The target is a YfbM family protein from Stomatobaculum, and the binder is a helical minibinder of 73 residues.

Target sequence: MGLEASYRNISDGNLKKLKSVYGIEDTCPVGVESKEQEPDIVLDIGKLWELLHFVFTGEGGNKTTGASPLGFAVMGEVVVEGSSELLMYTTKSNIKDIVSALEAFEIEEALKKLNLEACITANLYPGIRSQTDLDGIKPELQTCFDAMKAFYRKILEADTNVIITIS

Starting binder sequence: MELTPKQRRFLERVRELLREYDEKFRRGERDPELFARLERAFFKLKYGSGFPGEEMEFLAAVIRAYREALERQ

In silico complex, binder last:
């Protein structure tokens, strides 16, 4: 049991279909067909999504709208309201800014500043209960960051959107 | 304070699921599927609608307590 985050590429056509299914756009254009031959670009970061978001943004988990490419990287540009799952997407227009922000981000310095009191006060998922827990998680956060950077570079090269599922 | 329509919809869904879970929990019943639905609704509120004030902190604390109770069984 737990909430694990998975990230995947999604074509423009399939993203439009998703928006139509969930009522985000009123109609899908008639005759829109998508023949997906694109490689499957995948990232899994397990349960560390909220901690990574906190490391990136310094916020208690809610600075995802409008102005934060690093927030979008973890939690997406749009949260799908009608889904039973925690489902988000980011359109391809934001990917360049995400890659630039990830490449500029000083993960080692951010992890040095990450402290137990801040994690507890922010009430982050999953619960961090001790300094030992936190010390063990920091190397995993580094690994997730590196993998996420590689993932978004591939997304940028493929010129595709991203779908995010936390389940 | 005043909520946007989206914030109100997400919050009402959380309140509905929390009420349902509270009833089961008070009867000694632990329903992991219902809790998972509540937890997902909470994170939609948190990340999808913006984080409004003190009520969000209260909800986060309650959900954390229920999660810890479920993990101890």
């Amino acid at each position: 049991m737990g909430l694990e985050a998975s990230y995947r590429n999604i074509s423009d056509g399939n993203l439009k279909k998703l928006k139509s299914v969930y009522g985000i756009e009123d109609t899908c254009p008639v005759g829109v067909e998508s023949k997906e031959q694109e490689p499957d670009i995948v990232l899994d970061i397990g349960k560390l999504w909220e901690l990574l978001h906190f490391v990136f943004t310094g916020e208690g988990g809610n600075k995802t709208t409008g102005a934060s490419p690093l927030g979008f990287a973890v939690m997406g540009e749009v949260v799908v309201e009608g889904s039973s799952e925690l489902l988000m997407y980011t359109t391809k227009s934001n990917i360049k800014d995400i890659v630039s922000a990830l490449e500029a981000f000083e993960i080692e310095e951010a992890l040095k500043k990450l402290n137990l009191e801040a994690c507890i006060t922010a009430n982050l998922y999953p619960g961090i209960r001790s300094q030992t827990d936190l010390d063990g998680i920091k190397p995993e956060l580094q690994t997730c960051f590196d993998a996420m950077k590689a993932f978004y570079r591939k997304i940028l090269e493929a010129d595709t959107n991203v779908i995010i599922t936390i389940s | 304070m005043e909520l946007t329509p989206k914030q109100r919809r997400f919050l009402e869904r959380v309140r509905e699921l929390l009420r349902e879970y509270d009833e089961k929990f008070r009867r000694g019943e632990r329903d992991p599927e219902l809790f998972a639905r509540l937890e997902r609704a909470f994170f939609k509120l948190k990340y999808g609608s913006g984080f409004p004030g003190e009520e969000m902190e209260f909800l986060a604390a309650v959900i954390r307590a229920y999660r810890e109770a479920l993990e101890r069984q």

The site combines a hydrophobic surface, formed by the target's Leu3, Trp49, Leu86 and Tyr125, with the acidic Glu50 and several polar loops. The binder's second helix lies across it, while the first reaches the target's Glu81 and the third runs past its Asn123 and Arg129. All structures and effects on binding described here are computational predictions, not measurements. Each design is made from the working design, the best so far, which at first is the starting sequence.

## Design 1: position 47

Lysine in place of Tyr47 is expected to hurt binding badly. On the second helix, the tyrosine hydrogen-bonds to the target's Glu50 and rests against its His53 and Met75. With lysine, the binder cannot be placed reliably. A positive charge might suit Glu50, but it apparently cannot replace a broad ring with a polar tip.

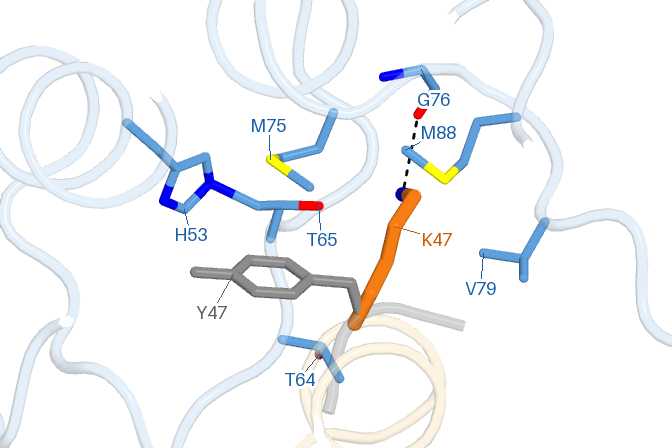
Lysine (orange) in place of Tyr47 (gray), with target residues in blue, including His53, Met75 and Val79. Each close-up shows one of several predicted models, with close polar atoms joined by dashes; the discussion ignores those that don't recur across predictions.

## Design 2: position 44

With leucine in place of Lys44, binding is expected to suffer greatly. This second-helix lysine lies along the target's Val79 and Leu86 and hydrogen-bonds to the backbone of Glu81, Ser83 and Glu85. Leucine keeps only the Leu86 contact. The binder's Lys6 gains a salt bridge to the target's Glu81, but its Ala60 loses a backbone hydrogen bond to Asn123. A branched, greasy side chain may fit awkwardly against this polar stretch of backbone.

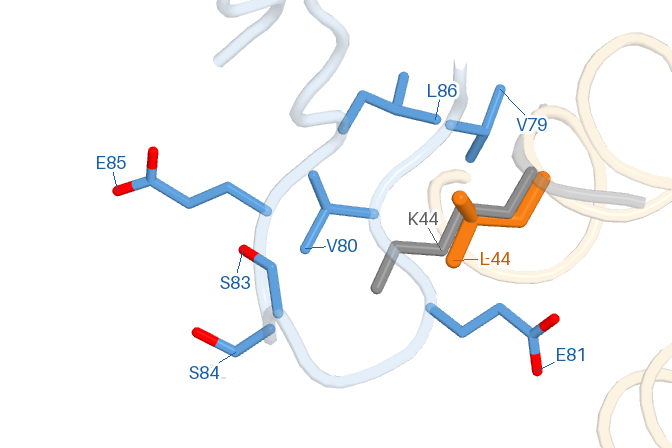
Leucine in place of Lys44, beside the target's Val79, Glu81, Ser83, Glu85 and Leu86.

## Design 3: position 47

Serine in place of Tyr47 is expected to hurt severely, and no dependable binding mode emerges. Serine retains a hydroxyl, but is probably too short to deliver it to the target's Glu50 or to cover His53 and Met75.

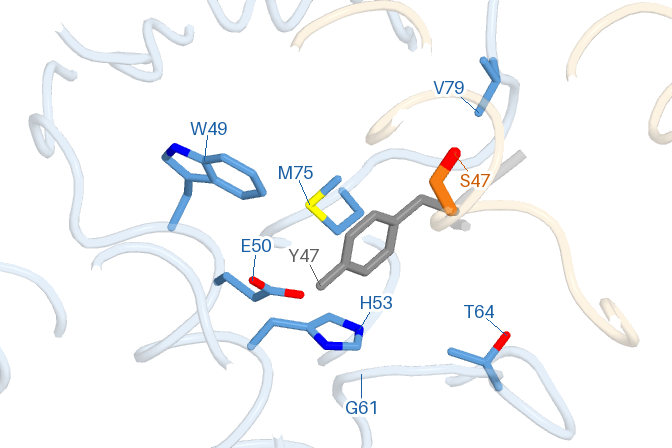
Serine in place of Tyr47, with the target's Trp49, Glu50, His53 and Met75.

## Design 4: position 70

Serine in place of Leu70 is expected to make little difference. The third-helix leucine touches the target's Met1, whereas serine has no lasting partner, suggesting that this terminal contact contributes little. The working design keeps leucine.

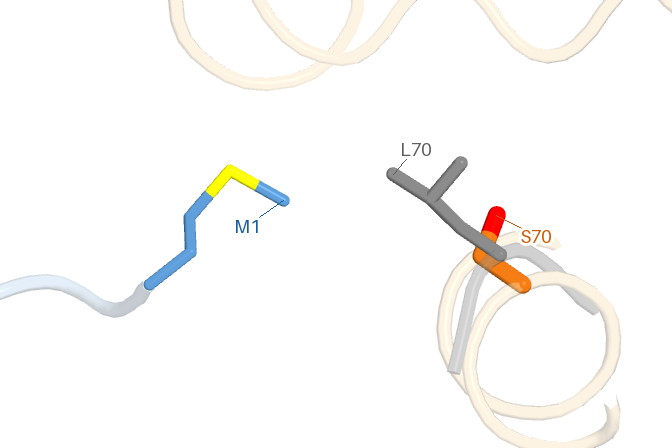
Serine in place of Leu70, with the target's Met1.

## Design 5: positions 39, 40, 48 and 70

Here we have phenylalanine in place of Glu39, leucine in place of Arg40, tyrosine in place of Gly48 and lysine in place of Leu70, together expected to hurt greatly. Previously, Glu39 met the target's Leu3, Arg40 hydrogen-bonded to its Ser84 backbone, Gly48 grazed Val79 and Leu70 touched Met1. Now the binder's placement is uncertain. Losing the arginine's bond or crowding the glycine's space could be responsible, but the mutations cannot be separated.

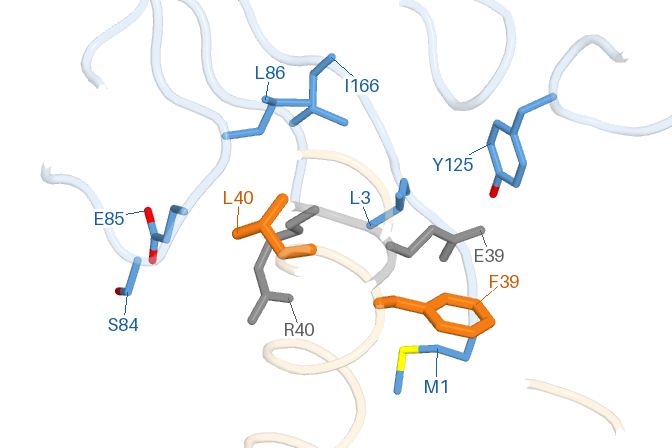
Leucine in place of Arg40 and phenylalanine in place of Glu39, with the target's Leu3, Ser84 and Glu85.

## Design 6: position 51

Leucine in place of Phe51 is expected to help, and it enters the working design. Both residues, in the loop after the second helix, only brush the target's Asn62. The binder's Lys44 gains a hydrogen bond to the target's Ser83, so the effect may be indirect; the local contacts do not explain it.

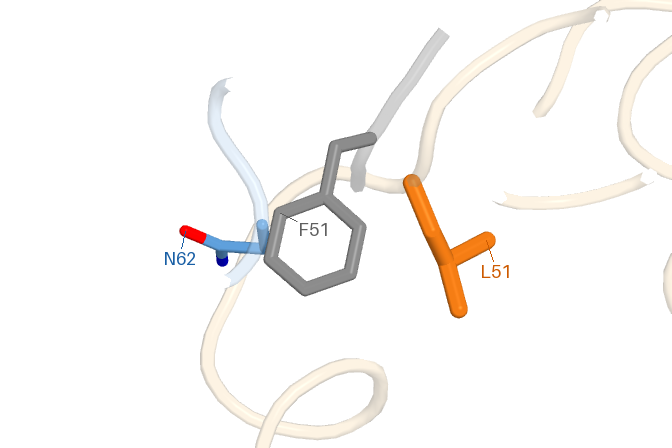
Leucine in place of Phe51, near the target's Asn62.

## Design 7: positions 10, 44, 46 and 56

Arginine in place of Phe10, asparagine in place of Lys44, threonine in place of Lys46 and leucine in place of Met56 are jointly expected to hurt badly. In the working design, Phe10 and Lys44 engage the target's Glu81 region, Lys46 forms a salt bridge with its Glu50, and Met56 leans on Asn62. The variant has no convincing docked position. Shortening both lysines plausibly removes useful polar reach, though no single mutation can be blamed.

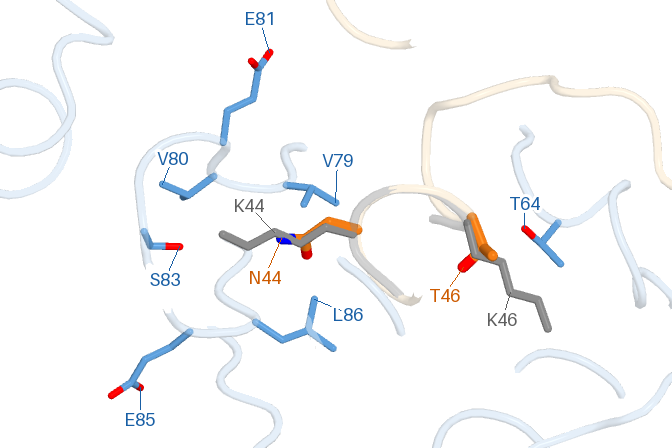
Asparagine in place of Lys44 and threonine in place of Lys46, overlaid on the working design's pose, with the target's Thr64, Val79 and Glu81.

## Design 8: positions 10, 40, 46 and 61

This design puts isoleucine in place of Phe10, methionine in place of Arg40, glutamine in place of Lys46 and leucine in place of Ala61. It is expected to hurt severely, and its contacts cannot be assigned with confidence. Phe10 had touched the target's Glu81, and Ala61 had skimmed Asn123. The other mutations remove positive charges beside the target's Glu85 and Glu50, a possible cost on this acidic surface.

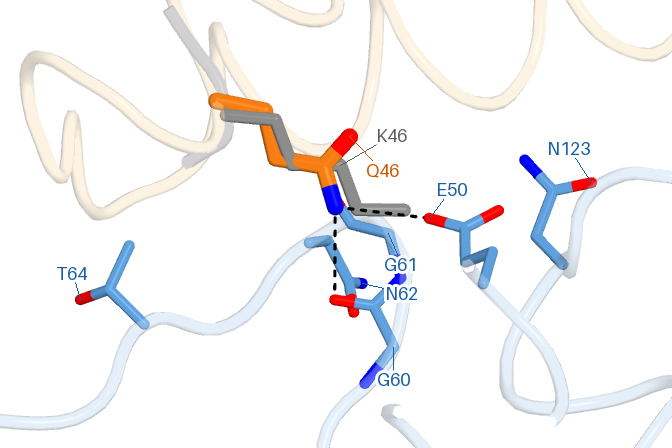
Glutamine in place of Lys46, with the target's Glu50, Gly60, Gly61 and Thr64.

## Design 9: positions 6, 10, 43 and 61

Combining histidine in place of Lys6, tyrosine in place of Phe10, asparagine in place of Phe43 and leucine in place of Ala61 is expected to hurt a great deal. Lys6 and Phe10 had flanked the target's Glu81, Ala61 lay near Asn123, and Phe43 covered the hydrophobic surface. No reliable complex results. A small amide seems ill suited to that surface, although the other mutations may contribute.

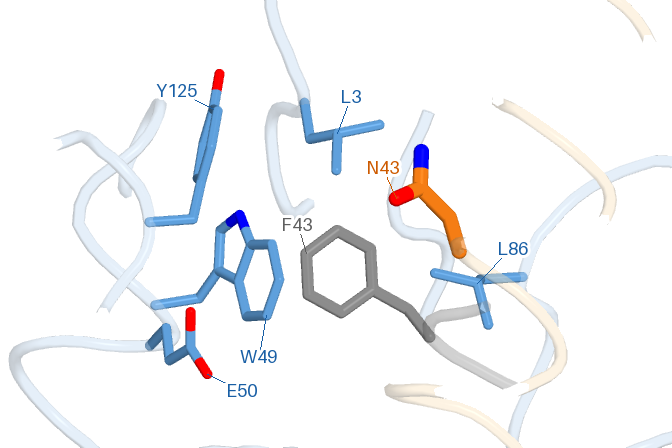
Asparagine in place of Phe43, among the target's Leu3, Trp49, Leu86 and Tyr125.

## Design 10: positions 39, 44, 47 and 49

The mutations are arginine in place of Glu39, arginine in place of Lys44, glutamine in place of Tyr47 and aspartate in place of Ser49. They are expected to hurt greatly. The original residues, all on the second helix, met the target's Leu3, the Glu81 loop, Glu50 and, faintly, Thr65; the new arrangement is unresolved. Losing Tyr47 could be enough, judging from its single substitutions.

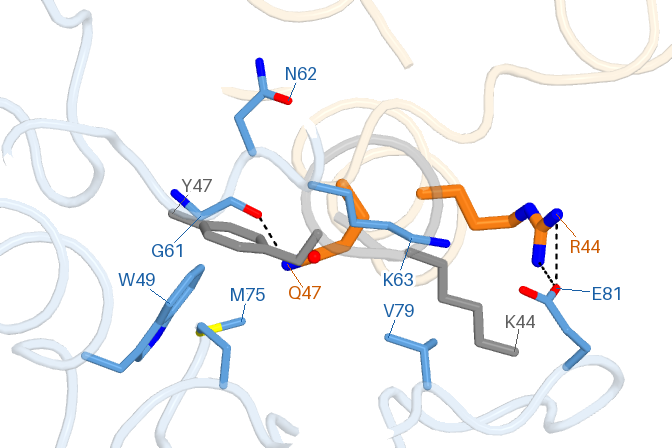
Arginine in place of Lys44 and glutamine in place of Tyr47, with the target's Trp49, Met75, Val79 and Glu81.

## Design 11: position 43

On its own, aspartate in place of Phe43 is expected to hurt severely. The ring projects from the second helix onto the target's Leu3, Trp49, Leu86 and Tyr125, and with aspartate the binder has no well-defined position. The likely cost is both lost packing and a charge pressed against a nonpolar surface.

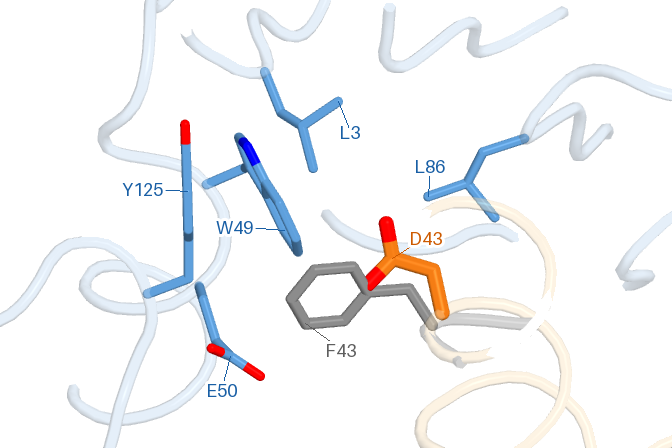
Aspartate in place of Phe43, overlaid on the working design's pose, with the target's Leu3, Trp49, Leu86 and Tyr125.

## Design 12: positions 10, 44, 57 and 67

Taken together, tyrosine in place of Phe10, histidine in place of Lys44, lysine in place of Glu57 and tyrosine in place of Arg67 are expected to hurt badly. Tyr10 still meets the target's Glu81, and Tyr67 keeps Tyr125 while adding Pro126. His44 retains the target's Leu86 and the backbone bonds to Ser83 and Glu85, but loses Val79 and Glu81. Binder positions 56 and 57 also lose touch with the target's Asn62. A rigid ring at 44 may be awkward, but this design does not isolate it.

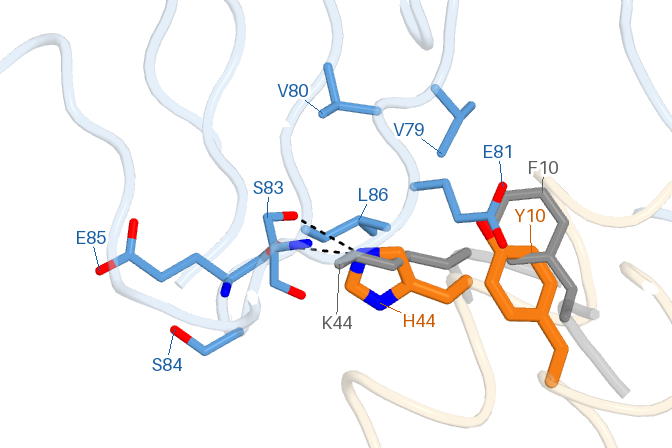
Histidine in place of Lys44 and tyrosine in place of Phe10, with the target's Val79, Glu81, Ser83 and Leu86.

## Design 13: position 44

Alanine in place of Lys44 is expected to help, and joins Leu51 in the working design. It gives up the lysine's hydrogen bonds and only grazes the target's Val79 and Leu86, while the binder's Phe10 now reaches Val79. Those bonds are evidently dispensable, and a small side chain may let the neighbouring surfaces settle together in a way leucine does not.

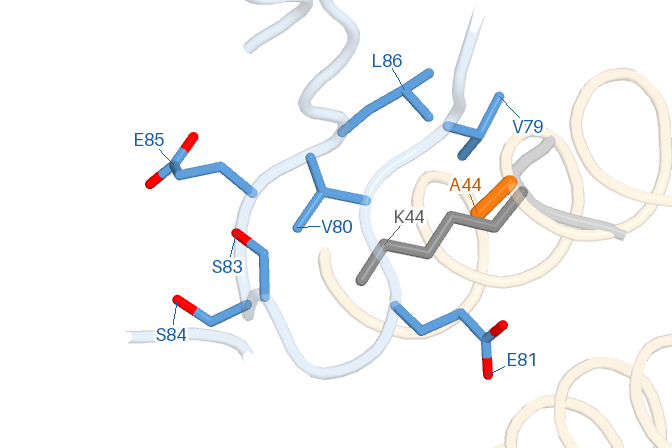
Alanine in place of Lys44, beside the target's Val79, Glu81 and Leu86.

## Design 14: position 70

No appreciable change is expected from isoleucine in place of Leu70. Contact with the target's Met1 disappears, as does a salt bridge from the binder's Glu68 to the target's Arg129. Position 70 again looks tolerant, and the mutation is not carried forward.

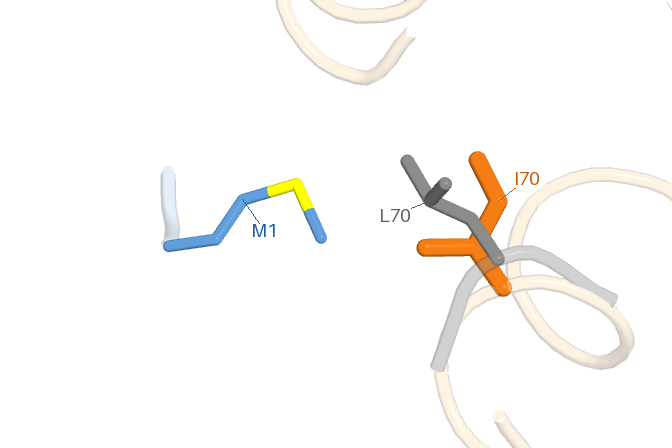
Isoleucine in place of Leu70, with the target's Met1.

## Design 15: positions 12, 43, 60 and 61

This design has alanine in place of Glu12, tyrosine in place of Phe43, glycine in place of Ala60 and asparagine in place of Ala61. The set is expected to help, and all four enter the working design. Tyr43 keeps the ring against the target's Leu3, Trp49 and Tyr125, though not Leu86. On the third helix, the binder's Gly60 turns a glancing contact with the target's Asn123 into a backbone hydrogen bond, perhaps by allowing a closer approach. Position 61 still only skims Asn123, and position 12 has no steady partner either way. The binder's Glu71 takes over from Glu68 in pairing with the target's Arg129. The credit belongs to the combination.

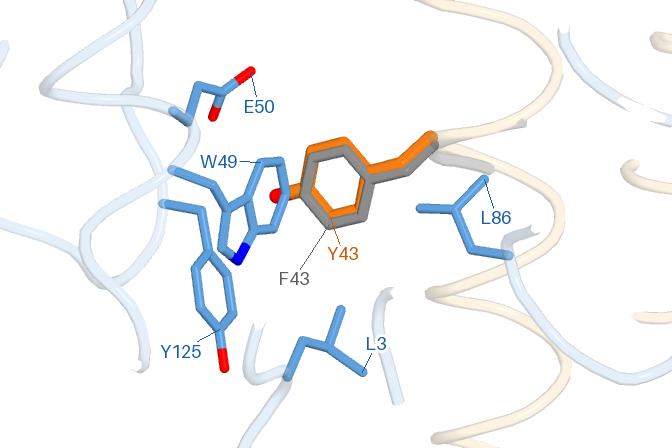
Tyrosine in place of Phe43, among the target's Leu3, Trp49, Leu86 and Tyr125.

## Design 16: position 44

Tryptophan in place of Ala44 is expected to hurt greatly. It touches more than alanine did, spreading over the target's Gly82, Ser83, Glu85 and Leu86 and hydrogen-bonding to the Glu85 backbone. The binder's Lys6 also reaches Glu81, but its Phe10 loses the target's Val79 and its Arg40 loses Leu86. Bulk here seems to come at the neighbours' expense.

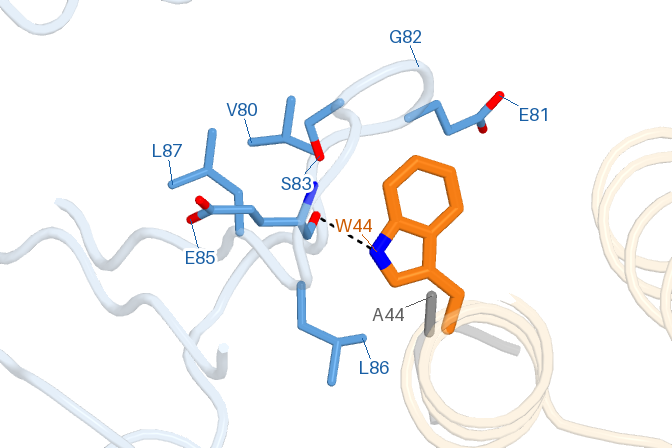
Tryptophan in place of Ala44, with the target's Gly82, Ser83, Glu85 and Leu86.

## Design 17: position 46

Putting glutamate in place of Lys46 is expected to hurt. The second-helix lysine pairs with the target's Glu50 and makes hydrogen bonds to the target backbone at Gly60 and Lys63. Glutamate keeps the packing against the target's Gly61 but brings a like charge close to Glu50, and the binder's Gly60 loses its bond to Asn123. Trading attraction for repulsion is the likely cause.

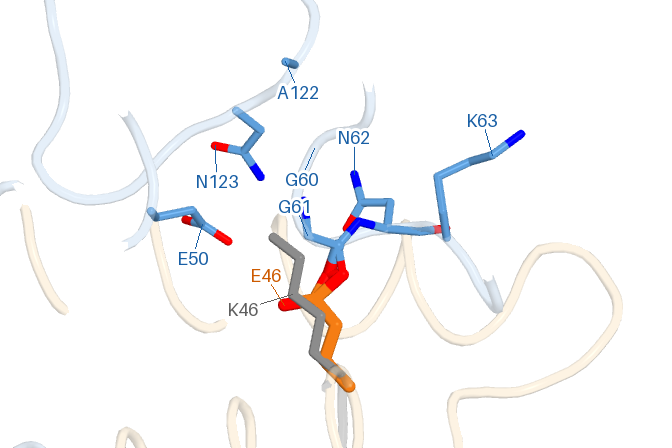
Glutamate in place of Lys46, with the target's Glu50, Gly60, Gly61 and Lys63.

## What the target wants

The best overall is design 15, predicted to bind far better than the start, with a confidently modelled interface. It carries Ala12, Tyr43, Ala44, Leu51, Gly60 and Asn61.

Final binder sequence: MELTPKQRRFLARVRELLREYDEKFRRGERDPELFARLERAFYALKYGSGLPGEEMEFLGNVIRAYREALERQ

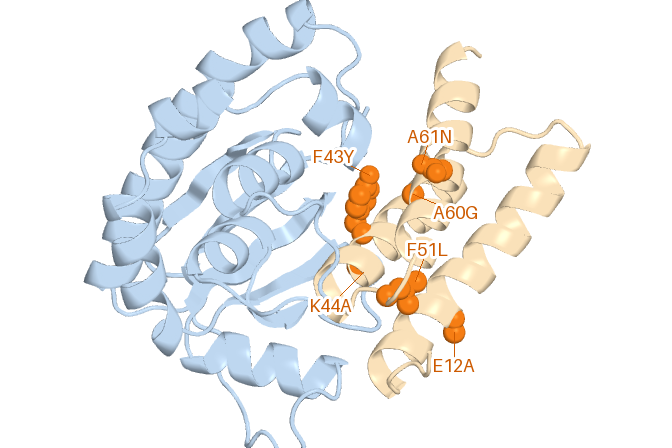
The whole final complex, with the target pale blue, the binder pale orange and side chains that differ from the start as orange spheres.

The predictions favor an interface carried by the binder's second helix: an aromatic ring at 43 for the target's Leu3, Trp49 and Tyr125, a lysine at 46 for its Glu50, and a tyrosine at 47 that bonds to Glu50 while covering His53 and Met75. Among these anchors, position 44 does best with a small alanine, and the following loop does better with leucine than phenylalanine at 51.

Around that core, the binder's Arg9 and Phe10 meet the target's Glu81, Arg40 bonds to the Ser84 backbone, and the third helix engages the target's Asn123, Tyr125 and Arg129, though none of these contacts is tested alone. Position 70 appears to matter little. The predictions argue against replacing the rings at 43 or 47 with nonaromatic polar residues, placing an acid at 46, or putting a bulky hydrophobic side chain at 44, even one that makes more contacts.